Reading side-chain swaps in a minibinder for a CheB-type methylesterase

The binder covers a surface where two helical stretches and their neighboring loops bring together phenylalanines, a methionine and a proline, bordered by an arginine and a glycine-rich turn. This surface belongs to the CheB-type methylesterase domain of protein-glutamate methylesterase/protein-glutamine glutaminase 2 from Cupriavidus pinatubonensis.

Target sequence: LLSTEKLIILGASTGGTEAIKDFLMPLPPDSPAVLIVQHMPAGFTRSFAQRLDGLCRITVKEAEHGERVLPGYAYIAPGDSHLRLARSGANYVAHLSQEAPVNRHRPSVDVLFDSAAEHGGKNVIGVILTGMGKDGAKGMLRMREAGAYNLAQDESTCIVFGMPKEAIAAGGVHEVVPLHSMTQRVMARLATY

Starting binder, 63 residues: MTEQEYVEKEIAEIIKSDNPKLRVAGIQLLDLYKFMMGTAEGEEEAQKDLELIASVIEKILKK

Predicted complex (target, then binder):
Amino acid sequence: LLSTEKLIILGASTGGTEAIKDFLMPLPPDSPAVLIVQHMPAGFTRSFAQRLDGLCRITVKEAEHGERVLPGYAYIAPGDSHLRLARSGANYVAHLSQEAPVNRHRPSVDVLFDSAAEHGGKNVIGVILTGMGKDGAKGMLRMREAGAYNLAQDESTCIVFGMPKEAIAAGGVHEVVPLHSMTQRVMARLATY
Amino acid sequence: MTEQEYVEKEIAEIIKSDNPKLRVAGIQLLDLYKFMMGTAEGEEEAQKDLELIASVIEKILKK
């Protein structure tokens, strides 16, 4: 049942806190579940999620290990933990772990994206926003290879055009979109299924 | 010095660190600082945000 539910799988870094706010605020309360990795020091992710929750119509929370991934929620990877999409029977669940950093980050965007490629496949809409470095680029290609549809923030609206640039160069991106149009483009894609 | 001035000074120092891992943490802190200050409703919420940021800075510099 949930294997046919769409999922939004999102990664960001430098400039990402504001970009994530701008992406989430227009989403209606019945939007697909959103899983988010924002590179952030431990100790902040609960407060970041709580601030977003107060600004958004969707419910925003820090992800808890083993919880169901549900429409109408955005789940933010806790600082110092990797977040993965996983399955428990017919359900999508959030999986947290404290393995070594990937691409020098924990949470790592590639860890989330790889898990979405493995478990979400065609149900995934991938989004990569502003950030320095290349975390997420390989994972976005793997999501594309698994049938996901992927969007990257354009250069003109990025604080740092690093992670989106690397994802585009790797060949994982279908659409390059300015931040202010990103939510509308994702919702337009969702309407085609 | 005010707590806001303290936080800004410490983030700037972390960004200039010889340690690349600390530099990354500093850049992350700056992004979060700007977000939290820009979205806080009133001085009371902003002060609570500053106290949290200061406590995280202390953890980063200690461990």

The binder meets the target with its second and third helices. Every structure here is predicted, and every verdict on binding is computed from those models, not measured. Each variant is made from the best design so far, called the working design, and compared with it.

1. Binder Met36, in helix 2, rests against target Ser47 and Arg51, and its backbone hydrogen-bonds to that arginine. True or false: swapping methionine 36 to phenylalanine is predicted to loosen binding? False; the variant is predicted to bind more tightly and becomes the working design. Phe36 keeps those contacts and also reaches target Phe44 and Phe48. A broad, rigid ring probably fills this aromatic patch better than a flexible chain does.

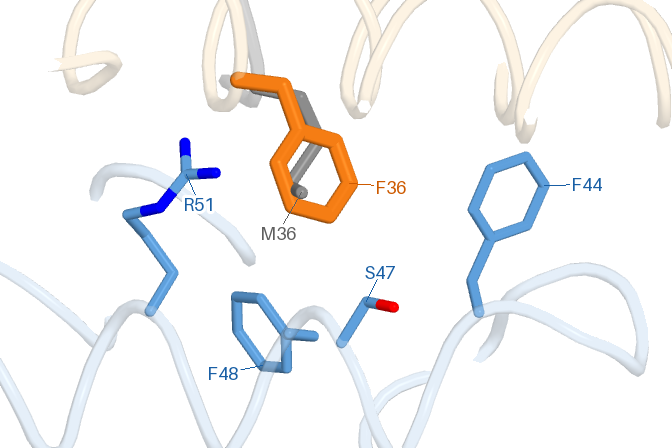
Methionine 36 to phenylalanine, with the old side chain in gray, the new one in orange, and target Phe44, Ser47, Phe48 and Arg51 in blue. Here and below, any dashes link polar atoms that lie close in one sampled model; the text follows the consensus of the predictions, so the two can differ.

2. Binder Phe36 touches target Phe44, Ser47, Phe48 and Arg51, while binder Glu45, in helix 3, forms a salt bridge with the arginine. How does phenylalanine 36 to leucine, with glutamate 45 to glutamine, look for binding? Poor; predicted binding deteriorates, and the pair is dropped. Leu36 retains only the backbone hydrogen bond, and Gln45 touches target Arg51 without a salt bridge. Lost packing at position 36 is a plausible cause, but this variant alone cannot separate the swaps.

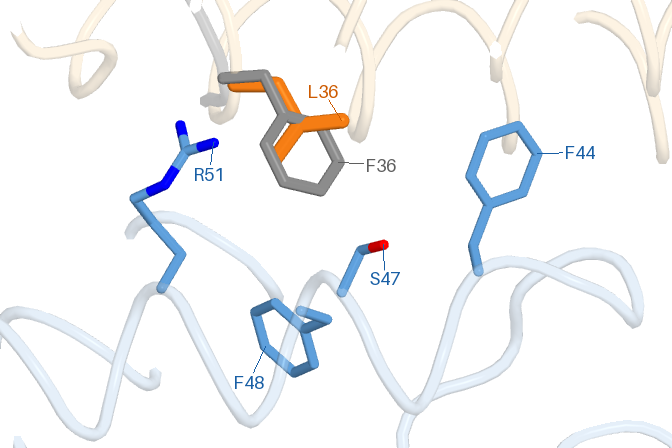
Phenylalanine 36 to leucine, beside target Phe44, Ser47, Phe48 and Arg51.

3. Binder Asp31, in helix 2, lies against target Gly15 and makes a backbone hydrogen bond to target Thr17. Good or bad for binding: aspartate 31 to tyrosine? Slightly bad in the prediction, so Asp31 stays. Tyr31 touches target Thr14, Gly15 and Ile159, but the hydrogen bond is gone. A small, negative side chain probably suits the exposed backbone at the start of a target helix better than a bulky ring.

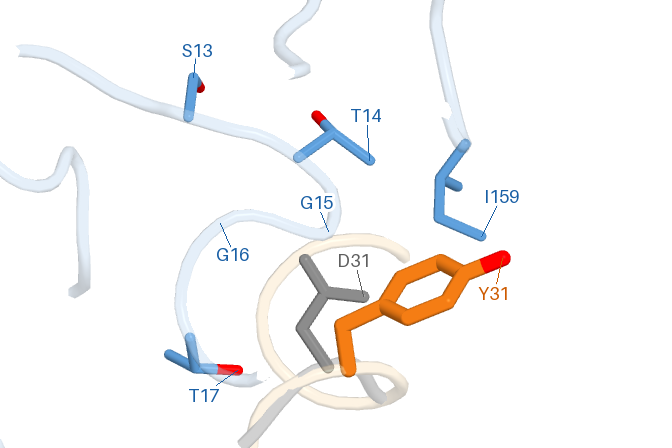
Aspartate 31 to tyrosine, with target Ser13 through Thr17 and Ile159.

4. Binder Phe36 covers the aromatic patch, and Thr39, a turn further along, touches target Lys21, Arg51 and Leu55 and hydrogen-bonds to the arginine. Should I expect phenylalanine 36 to serine, with threonine 39 to glutamate, to leave binding intact or change it? Expect a large change for the worse; neither swap is kept. The model cannot place this binder reliably, so its contacts are unknown. Removing the ring and putting a charge near target Leu55 could both contribute.

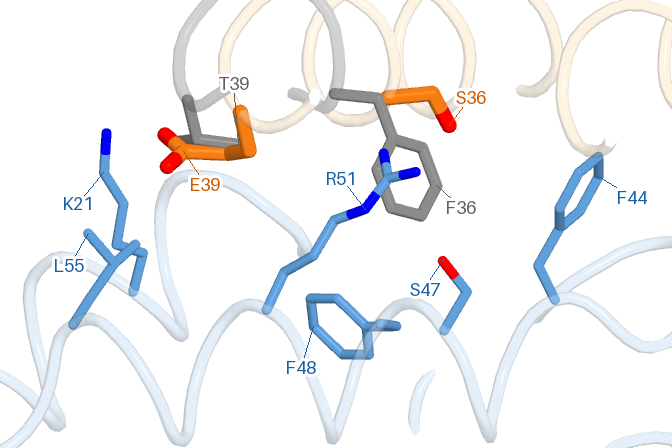
Phenylalanine 36 to serine and threonine 39 to glutamate, with target Lys21, Phe44, Phe48, Arg51 and Leu55.

5. Binder Gln28, in helix 2, leans on Met40 and Pro41 in a target loop. Would glutamine 28 to glutamate count as an affinity-maturing change? No, predicted affinity stays about flat, and Gln28 remains. Glu28 still meets target Pro41 but leaves Met40. The position seems to tolerate a charged side chain of similar shape, perhaps because it is partly exposed to water.

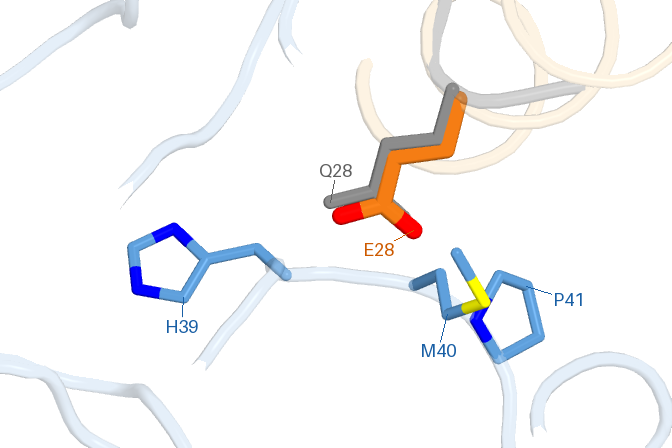
Glutamine 28 to glutamate, near target His39, Met40 and Pro41.

6. Binder Phe35, in helix 2, nestles among target Thr17, Lys21, Phe48, Arg51 and Leu52, while the binder's own Leu52, in helix 3, touches target Phe44. True or false: phenylalanine 35 to tryptophan, with leucine 52 to asparagine, weakens predicted binding? True, and by a wide margin, so the working design stands. Trp35 gains hydrogen bonds to target Glu18 and the Thr17 backbone but loses target Lys21, and Asn52 still touches target Phe44. Binder Lys21 also ends up near the like charge of target Arg104. An oversized ring, a polar group against a hydrophobic one, or both may outweigh the new bonds.

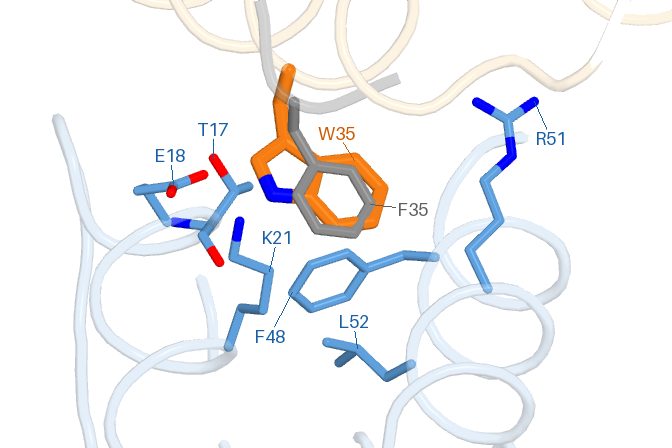
Phenylalanine 35 to tryptophan, among target Thr17, Glu18, Lys21, Phe48, Arg51 and Leu52.

7. Binder Glu45 pairs its charge with target Arg51. How does glutamate 45 to glutamine look on its own? Promising: computed binding improves, and Gln45 joins the working design. It still lies against the arginine, now without the salt bridge, so the contacts do not explain the gain. Possibly binder Asp49, which also pairs with that arginine, makes a second acid unnecessary and costly to shield from water. The result points to Leu36 as the liability in variant 2.

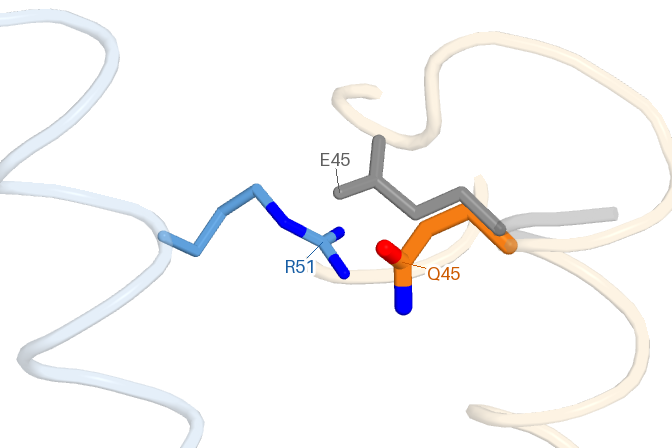
Glutamate 45 to glutamine, next to target Arg51.

8. Binder Phe35 spans two target helices, from Thr17 and Lys21 across to Phe48, Arg51 and Leu52. Good or bad for binding: phenylalanine 35 to isoleucine? Very bad, according to the model, and the swap is discarded. Ile35 picks up target Glu18 but no longer reaches target Arg51 or Leu52, and binder residues 27 to 29 lose some loop contacts. The shorter, branched side chain probably leaves the pocket underfilled.

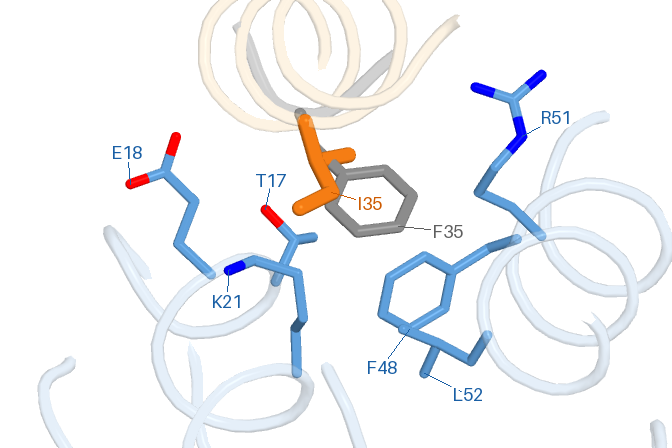
Phenylalanine 35 to isoleucine, among target Thr17, Glu18, Lys21, Phe48, Arg51 and Leu52.

9. Binder Phe35 occupies that same pocket, lined in part by target Phe48 and Leu52. Should I expect phenylalanine 35 to tyrosine to leave binding intact, or change it? Expect it to change greatly for the worse; Phe35 stays. Tyr35 touches the same target residues, while binder Gln28 loses target Met40 and binder Leu29 loses target Pro41. These shifts hardly explain so large a drop. The likely cost is burying a hydroxyl without a hydrogen-bond partner.

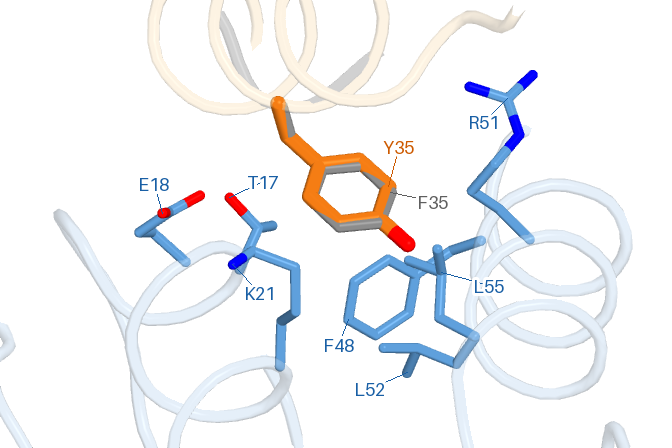
Phenylalanine 35 to tyrosine, with target Thr17, Lys21, Phe48, Arg51, Leu52 and Leu55.

10. Binder Gln28 touches target Met40 and Pro41, and its helix 2 neighbor Leu29 touches target Pro41 and Phe44. Would glutamine 28 to histidine, with leucine 29 to lysine, mature affinity? No, it sharply erodes predicted affinity, and both swaps are dropped. No dependable bound arrangement emerges. A lysine charge beside the hydrophobic patch is a reasonable suspect, although the histidine may also matter.

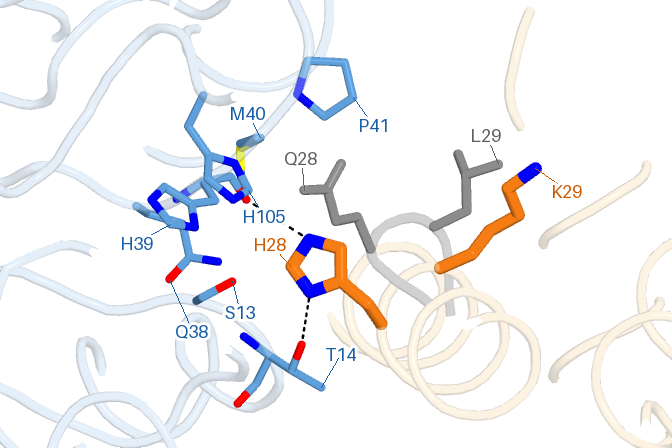
Glutamine 28 to histidine and leucine 29 to lysine, near target Ser13, Thr14, Gln38 through Pro41 and His105.

11. Binder Leu29 bridges target Pro41 and Phe44, and binder Gln45 rests on target Arg51. True or false: leucine 29 to valine, with glutamine 45 to glutamate, gives looser modelled binding? True, so the working design is unchanged. Val29 keeps target Phe44 but loses Pro41, and Glu45 restores the salt bridge. Undoing the favorable swap of variant 7 could account for the decline, so valine need not be at fault.

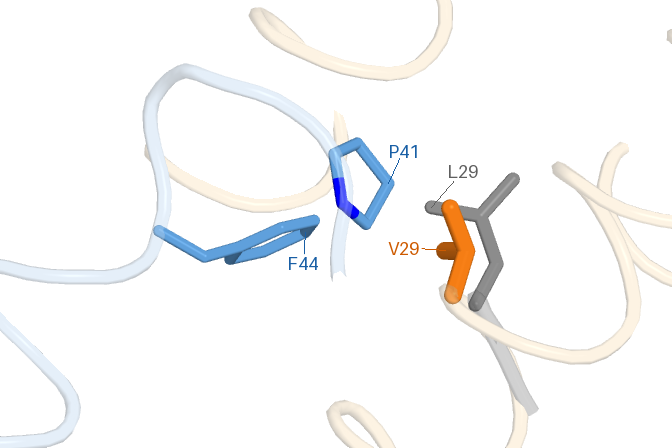
Leucine 29 to valine, beside target Pro41 and Phe44.

12. Binder Ile53, in helix 3, presses on target Phe44. How does isoleucine 53 to leucine look for binding? Poor; computed binding weakens, and Ile53 is retained. Leu53 still touches that ring, and binder Asp31 gains a hydrogen bond to the target Gly16 backbone. However, binder Ile27, Gln28 and Leu29 lose target Met132, Met40 and Pro41, respectively. The different branching may shift how helix 2 sits against the loops.

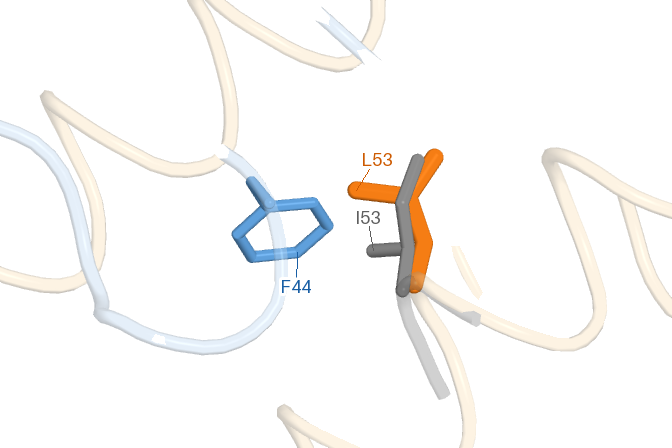
Isoleucine 53 to leucine, next to target Phe44.

13. Binder Leu32, in helix 2, touches target Thr17, Met40 and Phe44, and binder Phe36 touches target Phe44, Ser47, Phe48 and Arg51. Good or bad for binding: leucine 32 to valine, with phenylalanine 36 to methionine? Neither; predicted binding is about equal, and the pair is not adopted. Val32 gives up target Thr17, and Met36 keeps only target Ser47 and the backbone bond to Arg51. Since variant 1 favors phenylalanine over methionine, valine may be offsetting a loss at position 36.

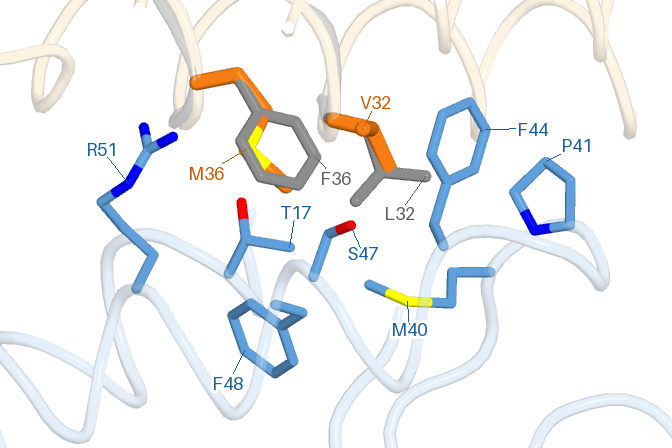
Leucine 32 to valine and phenylalanine 36 to methionine, with target Thr17, Met40, Phe44, Ser47, Phe48 and Arg51.

14. Binder Leu29 touches target Pro41 and Phe44, and binder Leu32 touches target Thr17, Met40 and Phe44. Should I expect leucine 29 to threonine, with leucine 32 to valine, to leave binding intact or change it? Expect a change for the better; both swaps enter the working design. Thr29 keeps target Phe44, and Val32 keeps target Met40 and Phe44. Binder Val56 gains target Gly43, while binder Phe36 loses target Phe44. Shorter side chains may let the helices settle more comfortably. A benefit from Val32 would fit variant 13, but neither swap is tested alone.

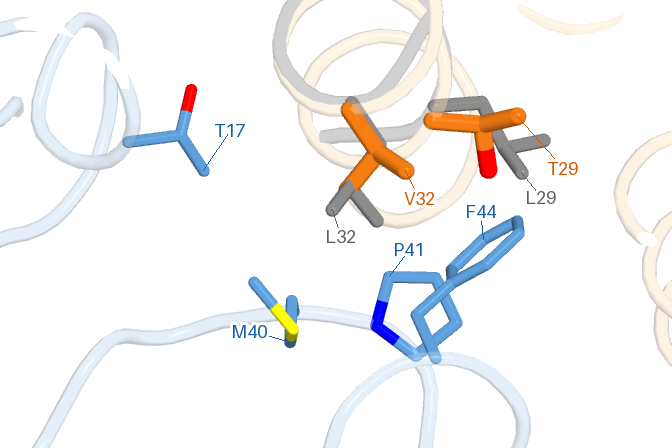
Leucine 29 to threonine and leucine 32 to valine, with target Thr17, Met40, Pro41 and Phe44.

15. Binder Glu8, in helix 1, and Glu51, in helix 3, make no lasting contact with the target. Would glutamate 8 to glutamine, with glutamate 51 to glutamine, be considered affinity-maturing? No, predicted affinity stays roughly level, and both glutamates remain. Neither glutamine engages the target consistently either, which probably explains why removing these charges matters so little.

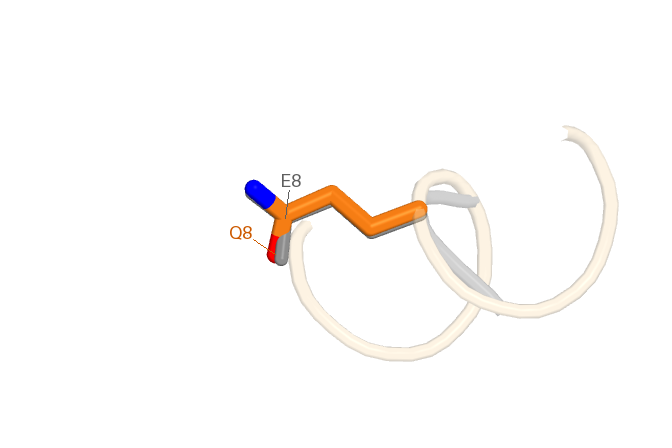
Glutamate 8 to glutamine, with no target residue near enough to draw.

The best design overall is variant 14, which carries leucine 29 to threonine, leucine 32 to valine, methionine 36 to phenylalanine and glutamate 45 to glutamine. It is predicted to bind far better than the start, and its interface is modelled with confidence.

Final sequence: MTEQEYVEKEIAEIIKSDNPKLRVAGIQTLDVYKFFMGTAEGEEQAQKDLELIASVIEKILKK

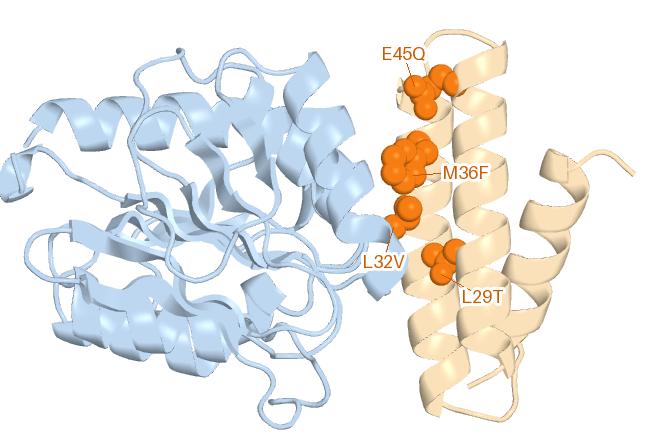
The whole final complex, with the target in pale blue, the binder in pale orange, and the side chains that differ from the start as orange spheres.

For this target, the predictions favor an interface centered on binder Phe35 and Phe36, both against target Phe48 and Arg51. Position 35 looks especially strict: isoleucine and tyrosine each fare far worse, as does the variant containing tryptophan. At position 36, phenylalanine outperforms methionine, and the variants containing leucine or serine lose ground. Around target Phe44, the models favor compact Thr29 and Val32 as a pair, backed by hydrophobic binder Leu52, Ile53 and Val56. Even leucine at position 53 is unfavorable, and lysine at 29 and asparagine at 52 deserve caution, although each appears only alongside another swap.

At the polar edges, the predictions mildly prefer small, acidic Asp31 to tyrosine; in the final model it hydrogen-bonds to the target backbone from Gly15 to Thr17. Target Arg51 is best served by a hydrogen bond from binder Thr39, a salt bridge from binder Asp49, and a neutral glutamine at position 45 in place of a second acid.